Changes to a minibinder against a MoaD/ThiS family protein

The target is a MoaD/ThiS family protein from Actinomycetes.

Target sequence: MPAVTVLIPTLLRPYLDGRSEIGVDLPARGDLSSVLDTLCEGRPLLEQRIRAETGALRRYVNIFVDGEDVRRLGGLDTEVLPGATVMIIQSVAGG

Starting binder sequence: DDDDEAAEEFQKRLEREFRPLYKGFRKEKKKLMKKAKGKSREERRALLQELKRKYTEKKFKKYDEMAQ

The predicted pose of the binder on its target:
């Protein structure tokens, strides 16, 4: 099955063994929430950095699907097709 | 508070820095779709996907530079 490529910002790489990118396998019709569920499986500290307890993206996290900010699309319901590139970035450089 | 203001300012800077990349993508997409007339739907989608990946990587590189 074709993978989705997820680009990982520097501050999140420690939670993913230092990787700057990781492949996520999806069914042909996936959405962003499914990609994040797979990415964060077994990684609760990573999950906490990306989504709030409500399941919503944290305000200072931006996610782009094929170069478009999902806040301008369907948010977590944005369709992610096989072969897509998902970019996770953070708007705040930590404190 | 200060974190909210910093995040908002970073978002504005990000949008400003990404604007030329969005413009470049739209220009290349228009040219690509014009040249891809007569290709199958699958061929056009593959070409577009490759272009999207190229510009996503450009944005990621720009973000890394900004985050330094």
């Amino acid at each position: 099955m074709p993978a989705v490529t997820v680009l990982i910002p520097t501050l999140l790489r420690p939670y993913l063994d230092g990787r700057s990118e990781i492949g996520v396998d999806l069914p042909a019709r996936g959405d962003l929430s499914s990609v994040l569920d797979t990415l964060c499986e077994g990684r609760p500290l990573l999950e906490q950095r990306i989504r709030a307890e409500t399941g919503a993206l944290r305000r200072y996290v931006n996610i782009f699907v094929d170069g478009e900010d999902v806040r301008r699309l369907g948010g977590l319901d944005t369709e992610v097709l096989p072969g897509a590139t998902v970019m996770i970035i953070q708007s705040v450089a930590g404190g | 508070d200060d974190d909210d203001e910093a995040a908002e300012e970073f978002q504005k800077r990000l949008e400003r820095e990404f604007r030329p990349l969005y413009k470049g993508f739209r220009k290349e997409k228009k040219k690509l779709m014009k040249k891809a007339k007569g290709k199958s739907r699958e061929e056009r989608r593959a070409l577009l996907q490759e272009l999207k990946r190229k510009y996503t990587e450009k944005k990621f590189k720009k973000y890394d530079e900004m985050a330094q």

Nothing here rests on measurement: every structure and every effect is a prediction.

1. The mutant is A6D. Ala6, in the binder's first helix, has no lasting contact with the target. Against the starting design, the predicted effect is negative. Asp6 finds no partner either, so the contacts do not explain the loss. One possibility is that aspartate, a poorer helix former than alanine, unsettles an already acidic stretch. The starting design remains the incumbent.

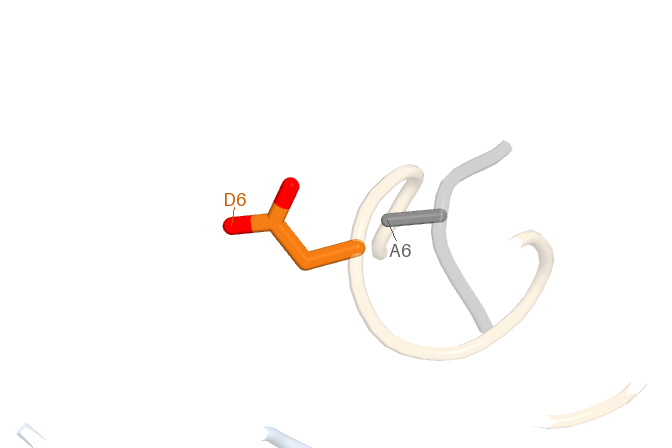
Close-up of A6D, with the old side chain gray and the new one orange; target residues, blue in close-ups, are too distant to appear here. Dashes in these pictures mark polar contacts in a single prediction; some don't hold up in repeat predictions, and the text doesn't count them.

2. This mutant combines E15K, Q49V and K59Y. Glu15 in the first helix only grazes target Arg72. In the second helix, Gln49 hydrogen-bonds to target Asp66 and the Gly83 backbone, while Lys59 bonds to the backbone of target Gly67 and rests against Met87. The result is a large predicted loss, and the changes are dropped. The model cannot place the mutant reliably on the target, and no single change can be blamed.

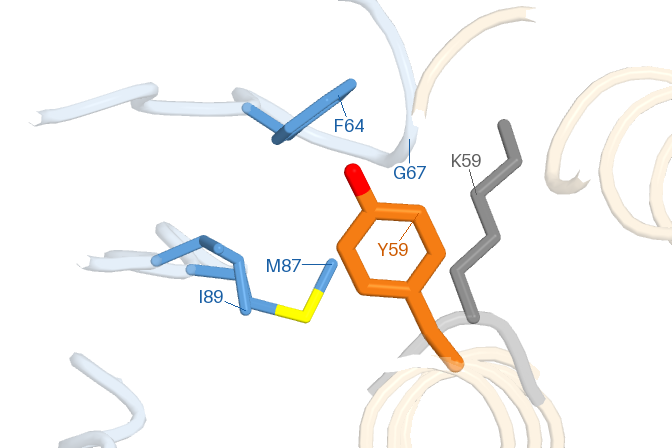
K59Y with target Phe64, Gly67, Met87 and Ile89.

3. F10D replaces a first-helix ring that lies against target Ser91. It is predicted to be strongly deleterious, so the incumbent stays. No dependable bound arrangement emerges. A short, charged side chain probably cannot cover the surface that the ring covers, and it may also weaken the helix.

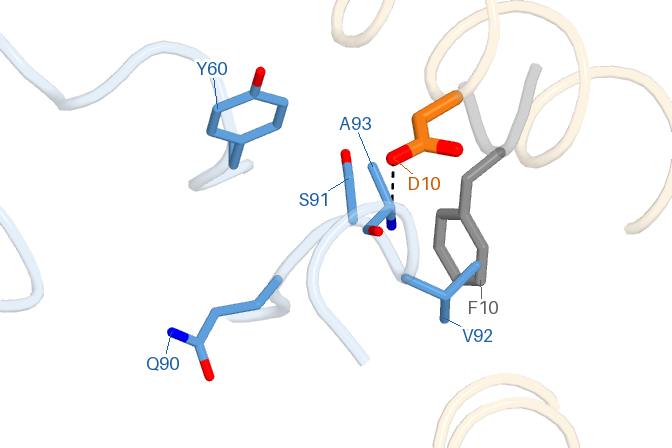
F10D with target Tyr60, Gln90, Ser91 and Val92.

4. Q11A, Q49N and K52H come together. In the incumbent, Gln11 of the first helix hydrogen-bonds to target Asn62, Gln49 bonds to target Asp66 and Gly83, and Lys52 of the second helix leans on target Asp66. By the model, this mutant is much less likely to bind, and it is set aside. Its position on the target is uncertain. Shortening the glutamines may put their partners out of reach, but the effects cannot be separated.

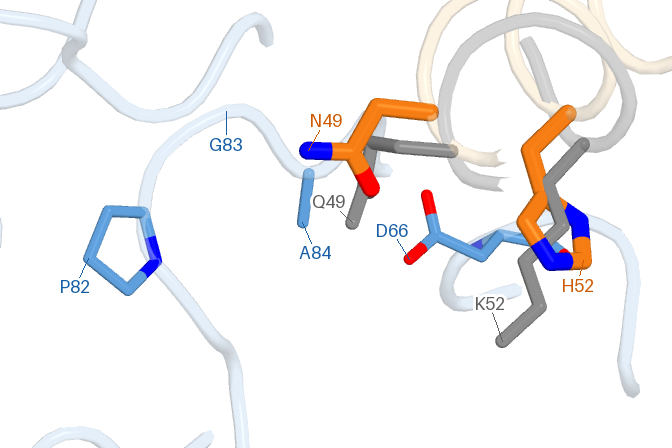
Q49N and K52H with target Asp66, Pro82, Gly83 and Ala84.

5. D64E lengthens an acidic side chain near the end of the second helix, where Asp64 just brushes target Thr10 and Arg13. The predicted effect is positive. Glu64 forms a salt bridge with target Arg13, probably because the extra methylene carries the same charge closer to this polar patch. The mutant becomes the incumbent.

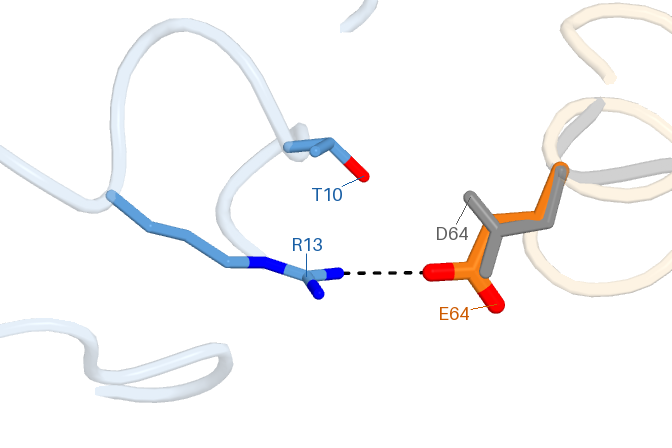
D64E with target Thr10 and Arg13.

6. The change is F60N, in the second helix. Phe60 sits on a nonpolar patch formed by target Leu7, Ile8, Pro9, Met87 and Ile89. A large predicted loss follows, and Phe60 is retained. The model settles on no trustworthy complex. The likely reason is that a small polar amide covers this patch poorly and is costly to bury without hydrogen-bond partners.

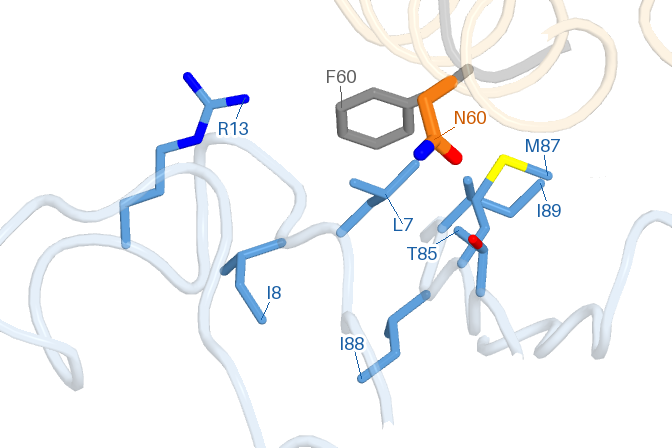
F60N, laid onto the incumbent's pose, with target Leu7, Ile8, Met87 and Ile89.

7. Q11M exchanges the amide that hydrogen-bonds to target Asn62 for a nonpolar side chain of similar length. This brings a large predicted gain. Met11 nestles against target Asn62, Ile89 and Ser91. Nearby, binder Asp3 and the backbone of Asp4 engage target Tyr60, and binder Ala7 meets target Ser91, although binder Leu14 leaves target Ile89. Flexible methionine seems to fill this site better and help seat the start of the first helix. The incumbent now carries Q11M and D64E.

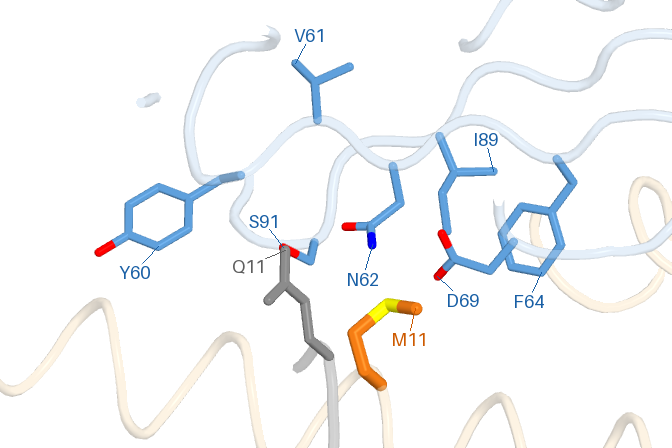
Q11M with target Tyr60, Asn62, Ile89 and Ser91.

8. F60L puts a smaller, branched hydrophobe in place of the ring, which now touches target Leu7, Ile8 and Met87. The predicted effect is strongly negative, and the incumbent holds. Leu60 still reaches target Leu7, Pro9 and Met87, and the second helix even adds contacts with target Thr10, Thr85 and Gln90. However, binder Asp3, Asp4 and Ala7 lose their newly acquired contacts with target Tyr60 and Ser91. Local packing does not explain the loss; with these neighbors, leucine may seat the binder in a way that loosens the first helix.

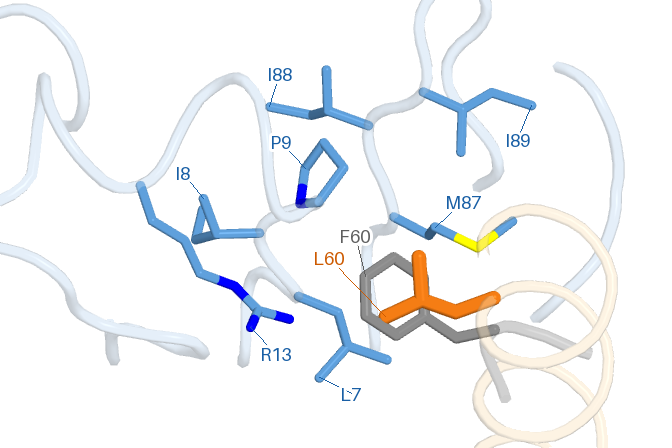
F60L with target Leu7, Ile8, Pro9 and Met87.

9. F18A removes a first-helix ring that rests on target Phe64 and Met87. The model finds the mutant far less likely to bind, and it is not kept. Ala18 makes no stable contact, and the binder shifts. Its Phe10 and Phe60 now meet target Ile89 and its Tyr63 meets target Phe64, while its Asp4 and Ala7 lose links to target Tyr60 and Ser91. Phe18 probably both covers nonpolar surface and holds the binder in register.

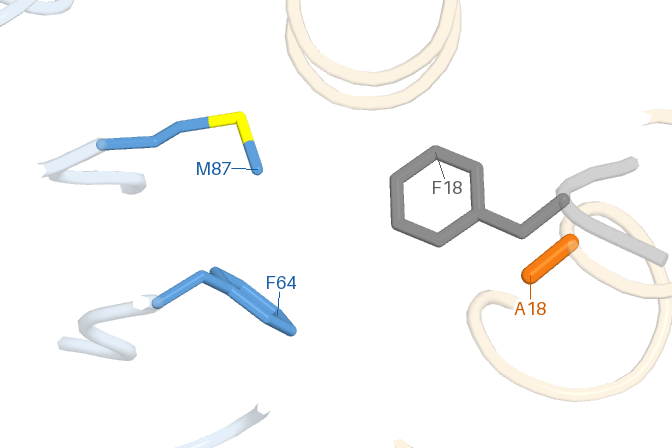
F18A with target Phe64 and Met87.

10. T56S takes a methyl group from the second helix. Thr56 hydrogen-bonds to the backbone of target Gly67 and lies against Gly67, Thr85 and Met87. The change is predicted to be neutral, so the incumbent keeps threonine. Ser56 touches only target Thr85, while binder Arg53 gains packing against target Thr5. Either threonine's other contacts contribute little or the new one offsets them.

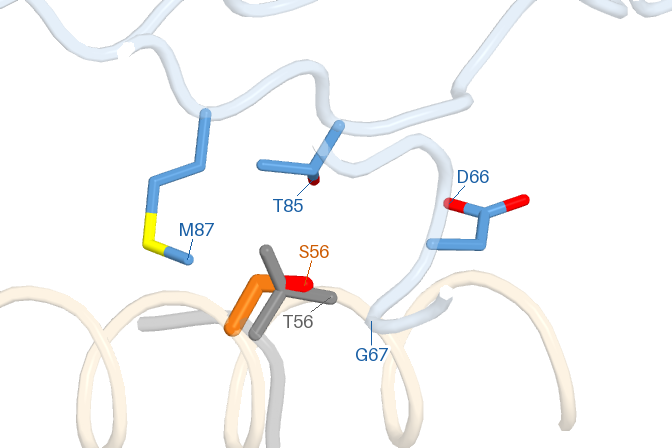
T56S with target Asp66, Gly67, Thr85 and Met87.

11. The mutant carries D4E, K59E and F60M. Asp4 forms a salt bridge with target Arg59 and hydrogen-bonds to Tyr60. Binder Lys59 contacts target Gly67 and Met87, and binder Phe60 covers target Leu7, Ile8 and Met87. The predicted loss is large, and none of the changes is adopted. There is no reliable complex to inspect. Reversing the charge at binder position 59, beside nonpolar surface, is a plausible cause, but the other changes may contribute.

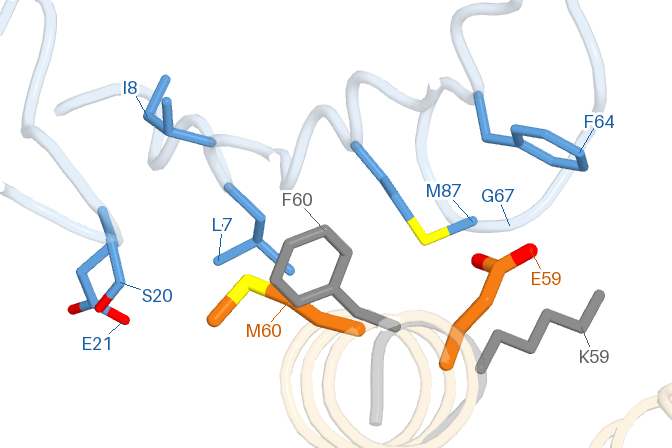
F60M and K59E, laid onto the incumbent's pose, with target Leu7, Ile8, Phe64, Gly67 and Met87.

12. D4F, A6Q and E57L are made together. Asp4 engages target Arg59 and Tyr60, Ala6 skims target Ser91, and Glu57 in the second helix lies near the like charge of target Glu21. The prediction is essentially unchanged, and the incumbent stays. Phe4 gives up the salt bridge but still lies against target Arg59 and keeps its backbone bond to Tyr60. Gln6 has no steady partner, Leu57 touches target Leu7, and binder Thr56 loses its packing against target Gly67. Relief of charge repulsion may balance the lost salt bridge, or each may matter little.

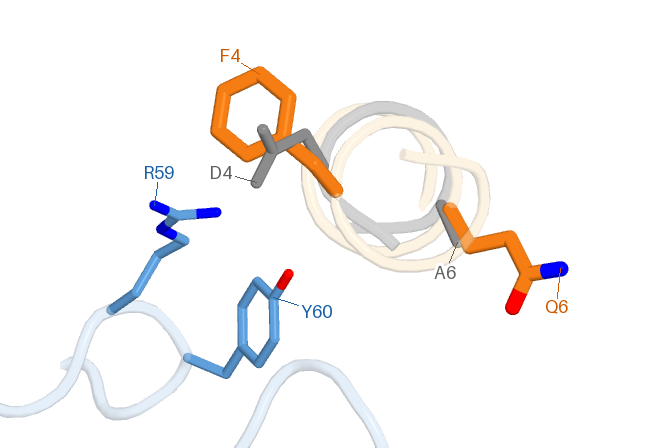
D4F and A6Q with target Arg59 and Tyr60.

13. E64Y places an aromatic residue where Glu64 pairs with target Arg13. It is predicted to be strongly deleterious, so glutamate stays. Tyr64 hydrogen-bonds to Arg13 and lies along it, but the charge pairing is gone. Binder Phe60 gains target Ile89, while binder Asp4 loses its backbone bond to target Tyr60 and binder Thr56 its packing against target Gly67. A bulky neutral ring appears to be a poor substitute for a long acidic side chain here.

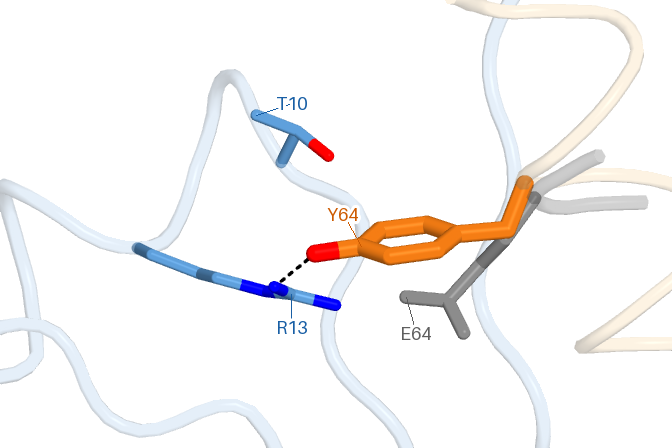
E64Y with target Thr10 and Arg13.

14. This mutant has D4S, M11A and Q49N. Asp4 holds target Arg59 and Tyr60, Met11 sits among target Asn62, Ile89 and Ser91, and Gln49 rests on target Gly83. The outcome is a large predicted loss, leaving the incumbent in place. Ser4 and Asn49 hardly reach the target, and Ala11 has no lasting contact. Binder Asp3 and Ala7 also lose their packing, though binder Leu14 and Phe60 pick up target Ile89. Removing methionine is a likely contributor, given mutant 7, but it is not isolated here.

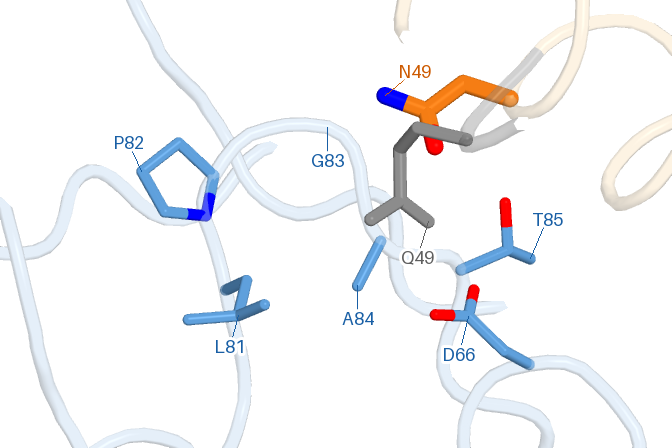
Q49N with target Asp66, Pro82, Gly83 and Ala84.

15. T56S, K59M and F60L alter one face of the second helix. Thr56 and Lys59 both bond to the backbone of target Gly67 and touch Met87, and Phe60 lies on target Leu7, Ile8 and Met87. The combination is predicted to be beneficial and becomes the incumbent. Ser56 touches target Thr85, Met59 spreads over target Phe64, Gly67 and Met87, and Leu60 meets target Leu7, Pro9 and Met87. Binder Tyr22 now bonds to the backbone of target Gly67, and binder Glu64 to that of target Thr10. Since T56S alone is neutral and F60L alone is strongly negative, K59M seems important in this setting, perhaps supplying nonpolar coverage that complements the smaller leucine. Its effect alone is untested.

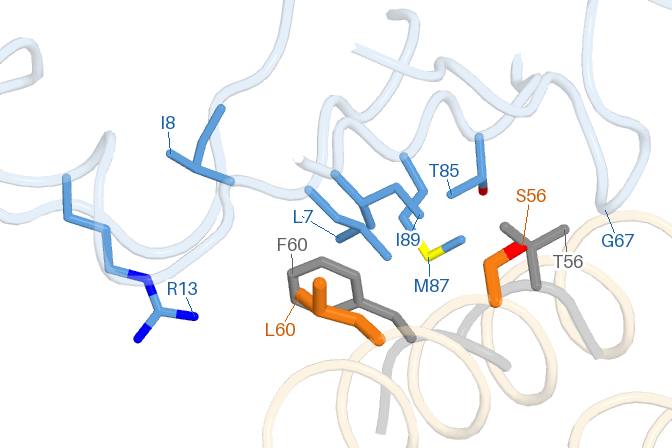
F60L and T56S with target Leu7, Ile8, Gly67, Thr85 and Met87.

16. The changes are A7G, E15Q and Q49K. Ala7 fits against target Tyr60 and Ser91. Glu15 forms a salt bridge with target Arg72 while lying near acidic Asp69, and Gln49 bonds to the backbone of target Pro82 and touches Gly83. The predicted effect is strongly negative, and the incumbent stands. Gly7 and Gln15 make only glancing contact, and Lys49 keeps just target Gly83. Lost packing, lost polar bonds and glycine's weak helix preference could each contribute.

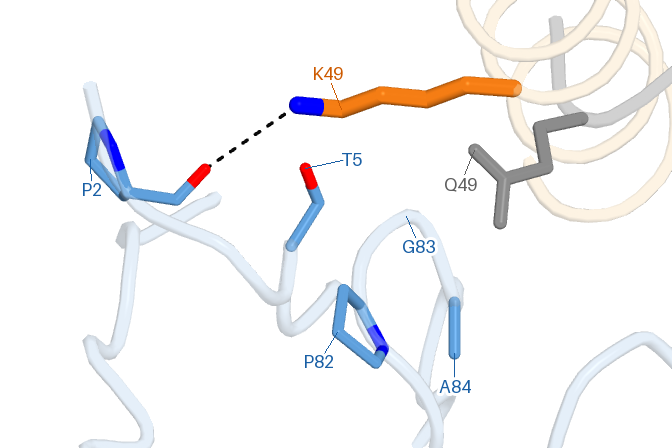
Q49K with target Thr5, Pro82, Gly83 and Ala84.

The best design is mutant 15, which carries Q11M, T56S, K59M, F60L and D64E. It shows a large predicted gain over the start, and its interface is modelled with confidence.

Final binder sequence: DDDDEAAEEFMKRLEREFRPLYKGFRKEKKKLMKKAKGKSREERRALLQELKRKYSEKMLKKYEEMAQ

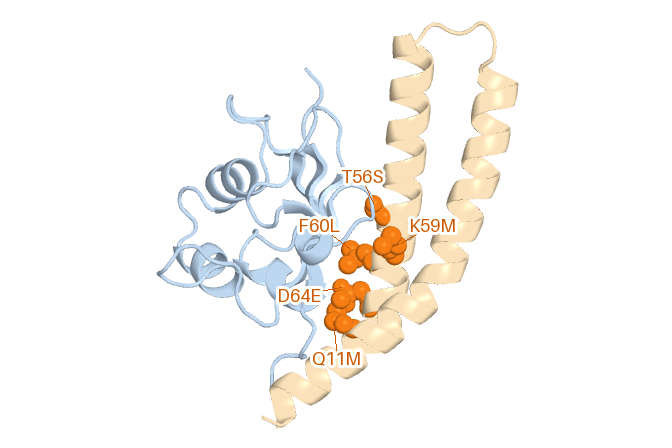
The whole final complex, with the target pale blue, the binder pale orange and the side chains that differ from the start as orange spheres.

The predictions favor a binder that covers the target's nonpolar surface with both helices. On the first helix, they favor methionine at position 11 against target Asn62, Ile89 and Ser91, with phenylalanine at 10 beside target Ser91 and at 18 on target Phe64. On the second, position 60 needs a hydrophobic side chain over target Leu7 and Met87, chosen together with its neighbors. Phenylalanine is preferred beside binder Thr56 and Lys59, while leucine with Ser56 and Met59 is the best combination tried.

Around this center, the predictions favor glutamate at binder position 64, long enough to reach target Thr10 or Arg13. The best design also keeps salt bridges from its Asp4, Glu15 and Arg53 to target Arg59, Arg72 and Glu21, respectively, and hydrogen bonds from its Tyr22, Gln49 and Tyr63 to the target backbone, although none of these is tested alone. Position 56 accepts serine or threonine. The predictions argue against small or polar replacements at 10, 11, 18 and 60, tyrosine at 64 and aspartate at 6. They also disfavor changes that loosen the start of the first helix from target Tyr60 and Ser91, even when new contacts appear elsewhere.